Side-chain replacements in a minibinder designed against Spirulina CheW

Target, the chemotaxis protein CheW from Spirulina (possibly one domain of it): MIIVSSAYILFELAETTYGIAAADVQQMEMIDQITPVPNTAPDVAGVVMWRGQVIPVLNLRRRFGLESMAVTLRSRLVIVIHRARRVGVLVDSCREFVTLDPESIHPPPAAIGDRILPYLDGVAHLDQRLVFLLNPETIITHHHGSSSEKNEI

Starting binder, 94 residues: GYKLLKAKDEEKGLVLYVGVPVDLEKGKAVDVELLVIFNVDPKKKPDFDSGPGRLEKIDDDTFVLVAKFIDDDEPTEMTLELVDGEWKIVSKKN

A model of the two together, with the target as the first chain:
Amino acid sequence: MIIVSSAYILFELAETTYGIAAADVQQMEMIDQITPVPNTAPDVAGVVMWRGQVIPVLNLRRRFGLESMAVTLRSRLVIVIHRARRVGVLVDSCREFVTLDPESIHPPPAAIGDRILPYLDGVAHLDQRLVFLLNPETIITHHHGSSSEKNEI
Amino acid sequence: GYKLLKAKDEEKGLVLYVGVPVDLEKGKAVDVELLVIFNVDPKKKPDFDSGPGRLEKIDDDTFVLVAKFIDDDEPTEMTLELVDGEWKIVSKKN
């Protein structure tokens, strides 16, 4: 039996390491301009123009309840794609590309909490770090562990 | 370059975004990729939709956009007009 390793793009949010499968990442970009969307949820940072496409930008620090941080020169926009839908994920830094064996990926512990847990596929240990592996589908669709969305439009 | 066009439908709580090539001439059309944000409300979780479309520049204040959103069975034709410095969706039809 052959176990196939998968490639991941790693990035940082508030000194914690996250990963997204490289197959779900279209591009990493330096951040130039984010146009705010007025009167929307705080975890929507705005929109960017990328190669003639308009892509929404998610502020995962706000979504995960982490401390706010202004964009810096190390900040990156990770363009995530799932079923032809794209979002940009604003991250503190994005410098690593690793391979992980499927056997090294474990279910996320419930202690992580409800603000992050719905977005995780799993956790992995890499060297001495715990890496939280994000599910691109739930990041993009906002299908949310929230109990309240019964059809308010 | 591209210029960001933002058009609102405030009654439905949505905003349409499209990148318009700066060299798009009157009477010409171009293929585009649209973004719609639903539930533009700080107390709601936003939804996003996207899809291909064809944008025609009628004049400096008017575009016609035919879009096929991922979730729709039929194309939607929209007229976008610049009204008091803001783009608005002034008509829609399927």

The site centred on a largely hydrophobic surface of the target, comprising strand residues V47, M49, V54, I55, P56 and L58 and loop residues T35 to V44. The binder met it with Y2, L4, Y17, L35, I37 and F48, among others, while binder D71 formed a salt bridge with target R85. All structures and binding effects described here were predicted by computation rather than measured. Each candidate was made from, and compared with, the best design so far, termed the incumbent.

The L4Y+N39G candidate was predicted to bind about as well as the starting design, which remained the incumbent. In the binder's first strand, L4 had rested against target T35, M49 and V54. Tyrosine kept these contacts, reached target V47 and V48, and hydrogen-bonded to the M49 backbone. Binder N39 had only grazed target T40, and glycine made no lasting contact. A larger ring evidently fitted at position 4, although the pair brought no net gain.

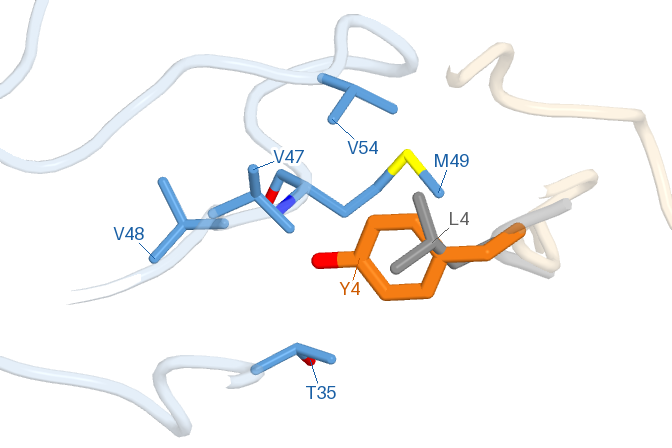
L4Y beside target T35, V47, V48, M49 and V54, with the old side chain in gray, the new one in orange and target residues in blue. In every panel, a dashed line is a polar contact in that particular model; the description keeps to bonds found in a majority of the models.

After S50T, the modelled interface was far less stable. S50, in the binder's fifth strand, had only brushed target A84, and the threonine variant could not be placed on the target with confidence. The added methyl group may have crowded a tight position, but so faint an original contact did not explain the size of the loss.

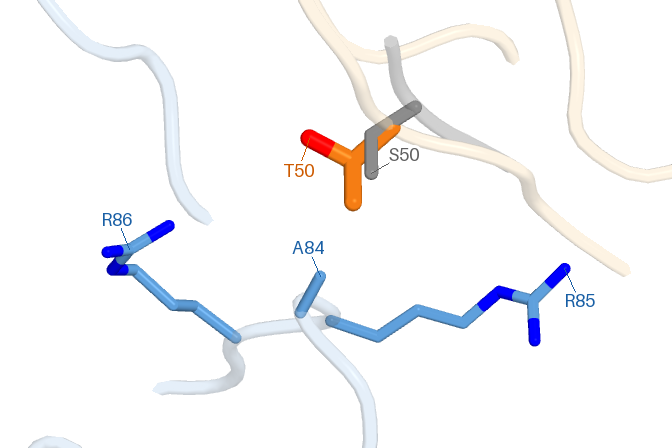
S50T, laid onto the earlier design's pose, with target A84, R85 and R86.

Replacing the same serine with aspartate, S50D, made the predicted hold much looser. Despite its complementary charge, aspartate merely skimmed target R85 and R86, along with A84. Binder I70 lost its packing against target R85, and binder F48 its contact with target H142. Nearby arginines were thus no guarantee of a salt bridge.

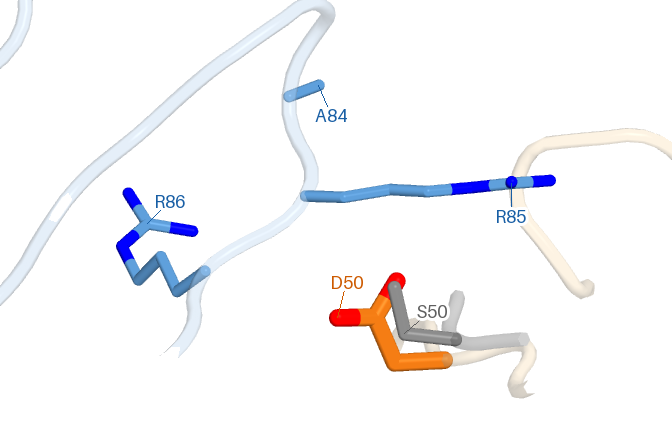
S50D with target A84, R85 and R86.

With D47S+F69I, affinity was expected to increase, and this candidate became the incumbent. Binder D47, in the fifth strand, had scarcely reached target T141, whereas serine hydrogen-bonded to target N151 and the backbone of G145. In a binder loop, F69 had made no stable contact, and isoleucine packed against the target's last residue, I153. Binder K45 and P46 also gained hydrogen bonds to target H142 and H143, respectively, while a few packing contacts elsewhere lapsed. Closer engagement of the target's C-terminal segment plausibly underlay the gain, but this comparison could not apportion it between the replacements.

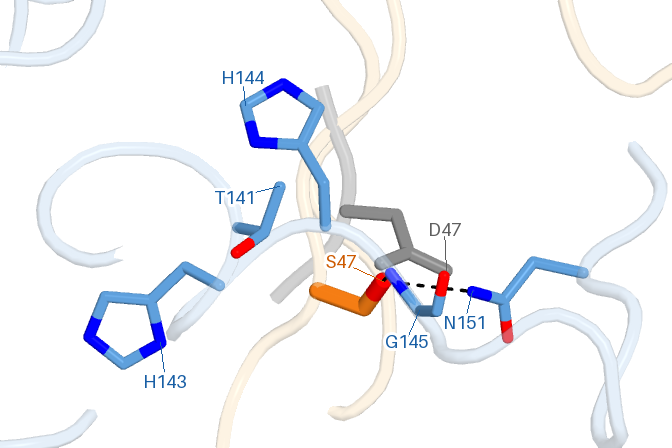
D47S with target T141, H143, H144, G145 and N151.

The D71L variant was a far worse predicted binder than the incumbent. From its loop, binder D71 had formed the salt bridge with target R85 and a hydrogen bond from its own backbone to target K150. With leucine, no reliable pose emerged. A hydrocarbon side chain can neither balance arginine's charge nor accept its hydrogen bonds, which probably contributed.

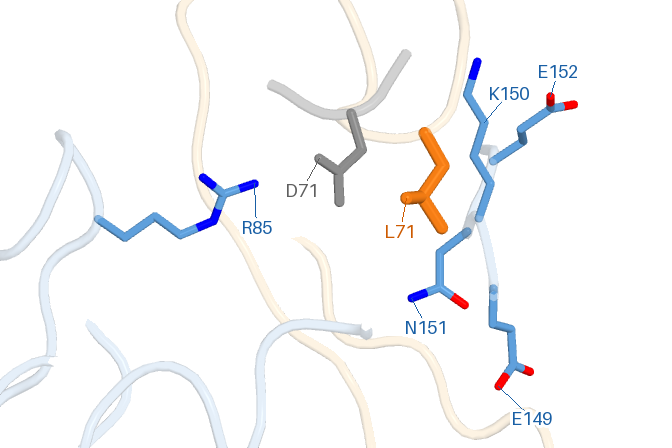
D71L, laid onto the earlier design's pose, with target R85, E149, K150, N151 and E152.

For L4I+K12A, the computed verdict was strongly detrimental. Isoleucine at binder position 4 retained target V54 but lost T35 and M49. Binder loop residue K12 had packed against target I153 and hydrogen-bonded to its backbone, and alanine did neither. Binder L14 also lost its contact with that residue. Since two separate parts of the interface were disturbed, neither replacement could be blamed alone.

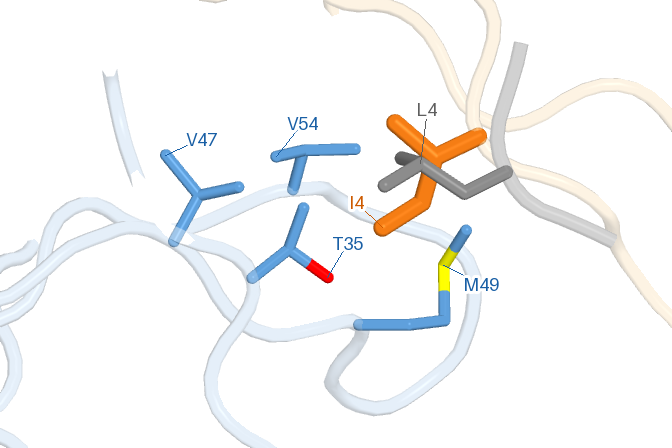
L4I with target T35, V47, M49 and V54.

The interface after L4V+V40A was likewise predicted to be much less stable, and no dependable pose was obtained. The replacements shortened binder L4 and binder V40, a loop residue in light contact with target V37 through T40. Isoleucine and valine both branch next to the backbone and may have lacked the reach of leucine or tyrosine at position 4, although each was tested with a second change.

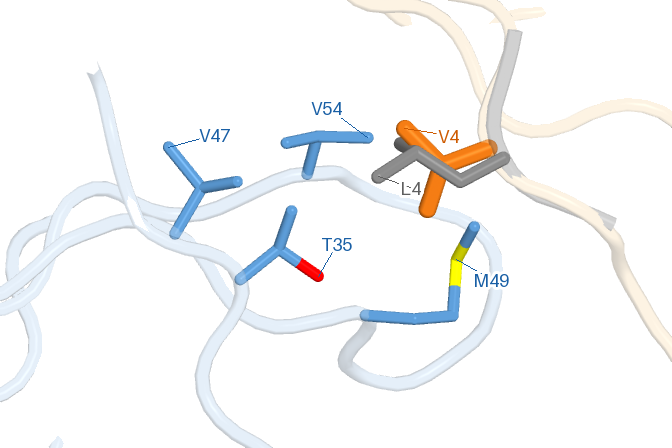
L4V with target T35, V47, M49 and V54.

The effect of N39G+S50A on the modelled hold was a marked loosening. Binder G39 only grazed the target's N39, and binder A50 lost serine's faint contact with target A84. The backbone hydrogen bond between binder D41 and target N39 disappeared, as did the contacts of binder K45 with target H142. Because N39G had been tolerated alongside L4Y, and two other replacements of S50 had fared badly, S50A was the likelier cause, though it was not isolated.

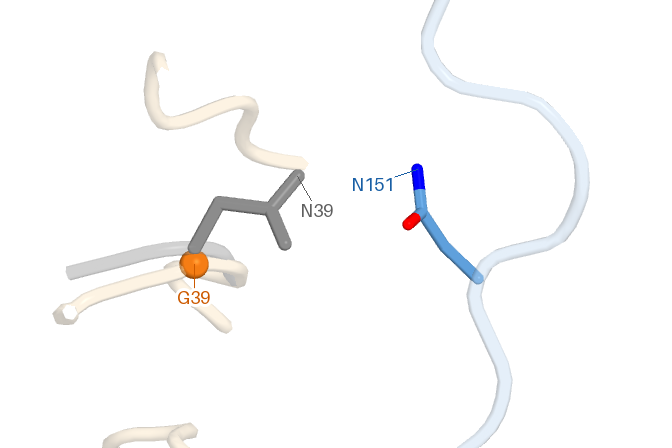
N39G with target N151.

On reverting position 47 with S47D, affinity was expected to fall steeply. Aspartate kept a hydrogen bond to target N151 and engaged H143, but lacked serine's bond to the target G145 backbone. Binder K45 and P46 lost their hydrogen bonds to target H142 and H143. With I69 unchanged, this showed that serine mattered in the incumbent, perhaps because a small, neutral hydroxyl let the neighbouring binder loop settle against the target.

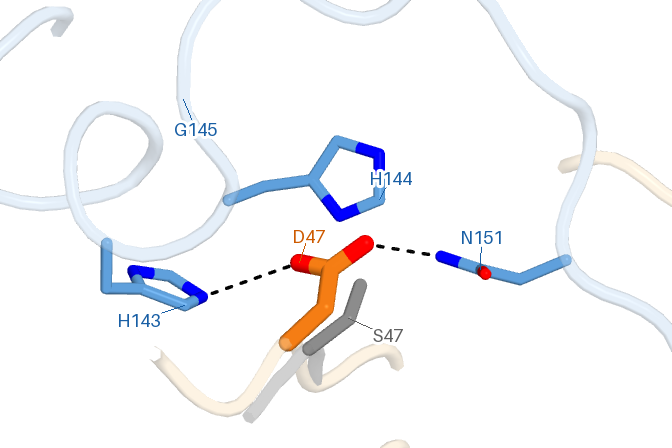
S47D with target H143, H144, G145 and N151.

The P46L+F48Q variant was modelled as a much poorer binder than the incumbent, and its pose shifted. Binder F48, in the fifth strand, had packed against target V44, P56, L58 and H143 and formed a backbone-to-backbone hydrogen bond with H143. Glutamine barely reached P56 and H143. Leucine at binder loop position 46 contacted target T40 in place of proline's A41 and H143. Losing both a rigid loop residue and a large hydrophobic ring offered a plausible joint explanation.

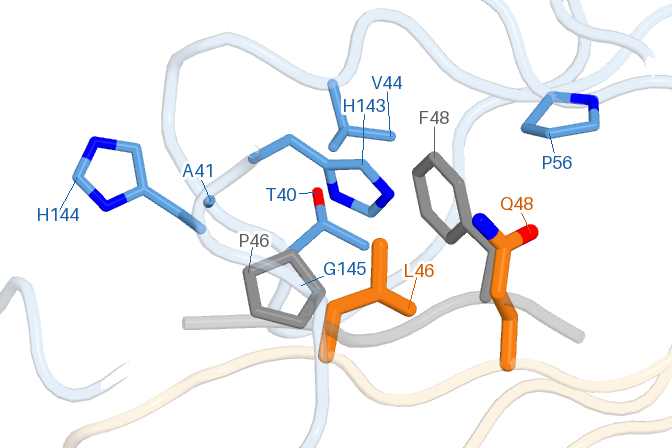
P46L+F48Q with target T40, A41, V44, P56, H143, H144 and G145.

G19N was computed to be detrimental, though less severely. In the binder's second strand, G19 had lain lightly against target M49, G52 and V54. Asparagine packed against M49, but binder Y2 lost target M49 and G52, and binder L4 lost target T35. Although some packing was gained elsewhere, the new side chain appeared to displace its neighbours from a patch where glycine had left them room.

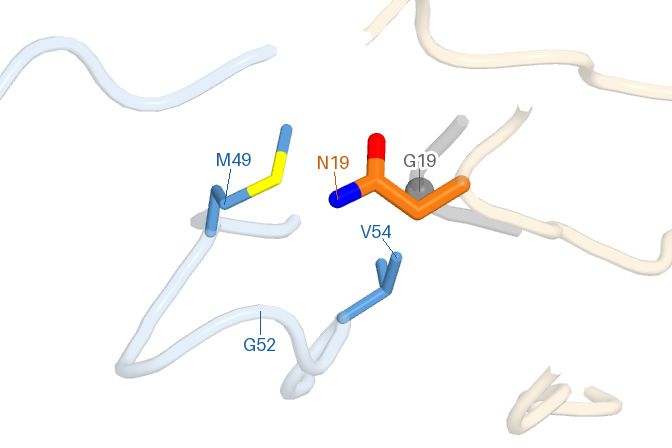
G19N with target M49, G52 and V54.

With K45D, the predicted interface was far less stable. Binder loop residue K45 had packed against target H142 and hydrogen-bonded to its backbone, whereas aspartate made no persistent contact. Binder S47 also lost its bond to target G145, and binder F48 its contact with target L58. A short carboxylate offers neither lysine's reach nor its hydrogen-bond donor, and the disturbance seemed to spread along the binder chain.

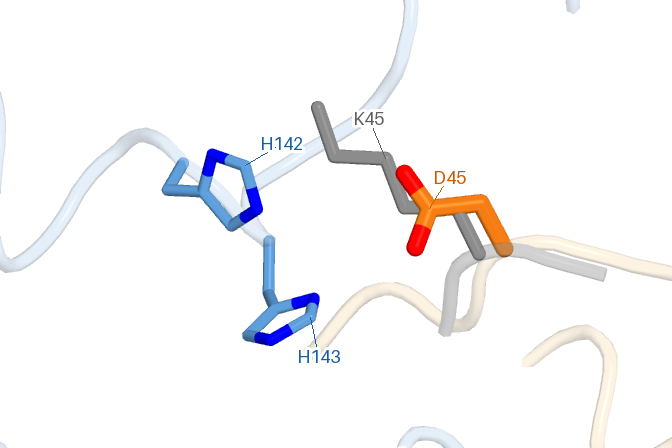
K45D with target H142 and H143.

F48L left the computed hold much looser, with no trustworthy pose. This replacement tested position 48 alone and preserved its hydrophobic character. The result suggested that hydrophobicity was insufficient, and that the breadth of the phenyl ring was needed to span target V44, P56, L58 and H143.

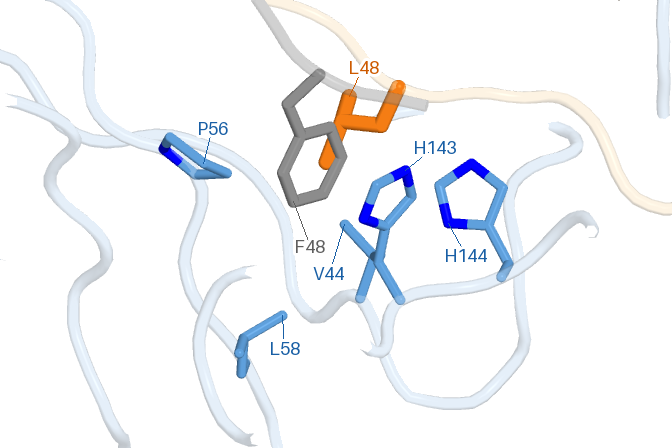
F48L with target V44, P56, L58, H143 and H144.

Under Y2L+D71N, affinity was expected to stay about level, and the incumbent was retained. Leucine at binder position 2, in the first strand, kept tyrosine's contact with target M49 but not with G52. Binder N71 exchanged the salt bridge for a hydrogen bond to target R85 and lost the bond to target K150. Set beside D71L, this suggested that a polar partner for the arginine mattered more than a full charge, unless Y2L had masked a cost.

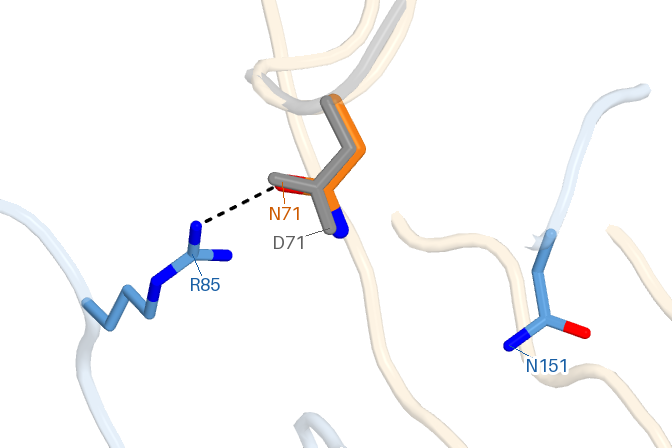
D71N with target R85 and N151.

The Y2R+L35F variant was a far weaker predicted binder than the incumbent and could not be positioned reliably. Binder Y2 had lain against target M49 and G52, and binder L35, in the fourth strand, against target V54 and P56. Arginine may have suited its nonpolar surroundings poorly, or phenylalanine may have been too bulky; the two effects could not be separated.

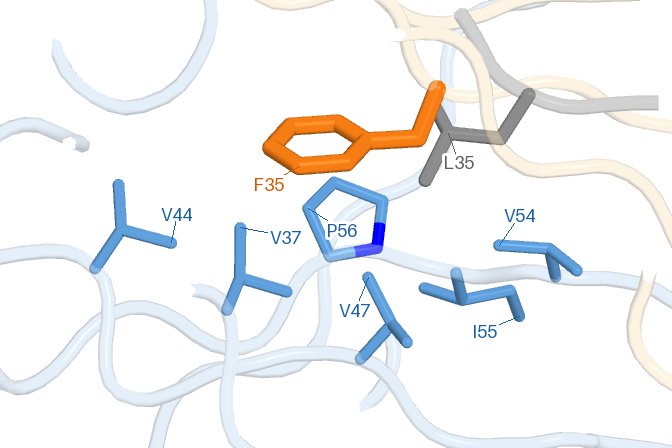
L35F with target V37, V44, V47, V54, I55 and P56.

For L34Q, the computed verdict was beneficial, and the candidate became the incumbent. Binder loop residue L34 had made no sustained contact. In a shifted pose, Q34 paired its backbone with that of target V54, hydrogen-bonded through its side chain to the backbones of target V54 and R86, and packed against R86. Binder E33 gained a hydrogen bond to target Q53, and binder V36 packed against target V54, which binder L4 and L35 no longer contacted. An amide able to both donate and accept hydrogen bonds plausibly suited this exposed stretch of target backbone.

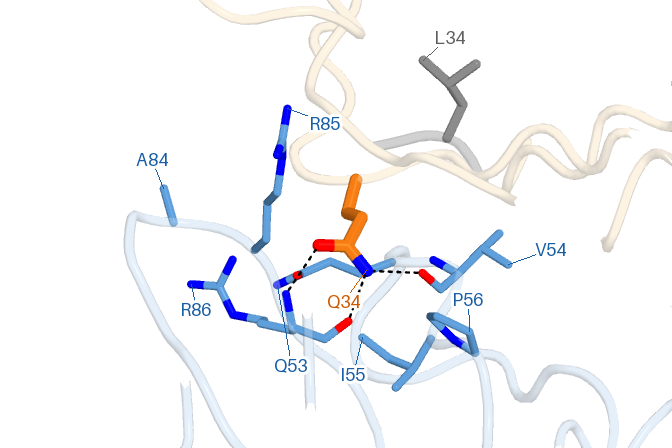
L34Q, with the old binder laid onto the new pose, beside target Q53, V54, I55, P56, A84, R85 and R86.

The best design overall carried L34Q+D47S+F69I, had a confidently modelled interface, and was predicted to bind far better than the start.

Final binder: GYKLLKAKDEEKGLVLYVGVPVDLEKGKAVDVEQLVIFNVDPKKKPSFDSGPGRLEKIDDDTFVLVAKIIDDDEPTEMTLELVDGEWKIVSKKN

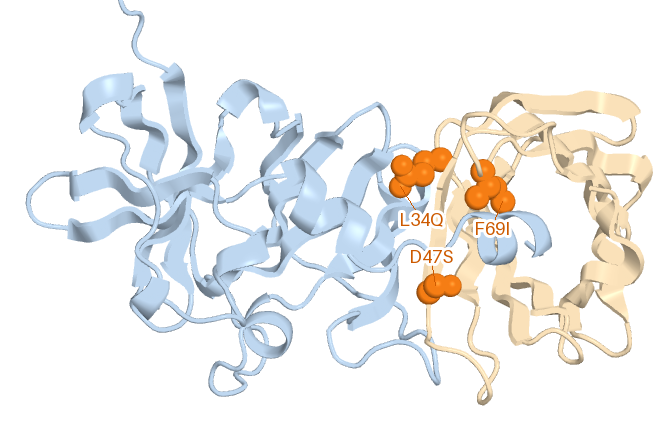
The final complex, with the target in pale blue, the binder in pale orange and the side chains that differ from the start as orange spheres.

Overall, the predictions favored hydrophobic cover of the target's strands, bordered by hydrogen bonds to its backbone. In the final model, binder F48 spanned target V44, P56, L58 and H143, binder Y2 and L4 covered target M49, and binder Y17, V36 and F38 shared target V37, V47 and V54. Binder position 48 called for an aromatic ring, position 4 accepted leucine or tyrosine, and position 19 did better as glycine. Among the binder's polar positions, the models favored glutamine at 34, serine at 47 and 50, and a hydrogen-bond acceptor at 71 facing target R85, which also formed a salt bridge with binder D49. They disfavored aspartate at 45, 47 or 50, threonine at 50, leucine at 48 or 71 and, less certainly, the branching of isoleucine or valine at 4.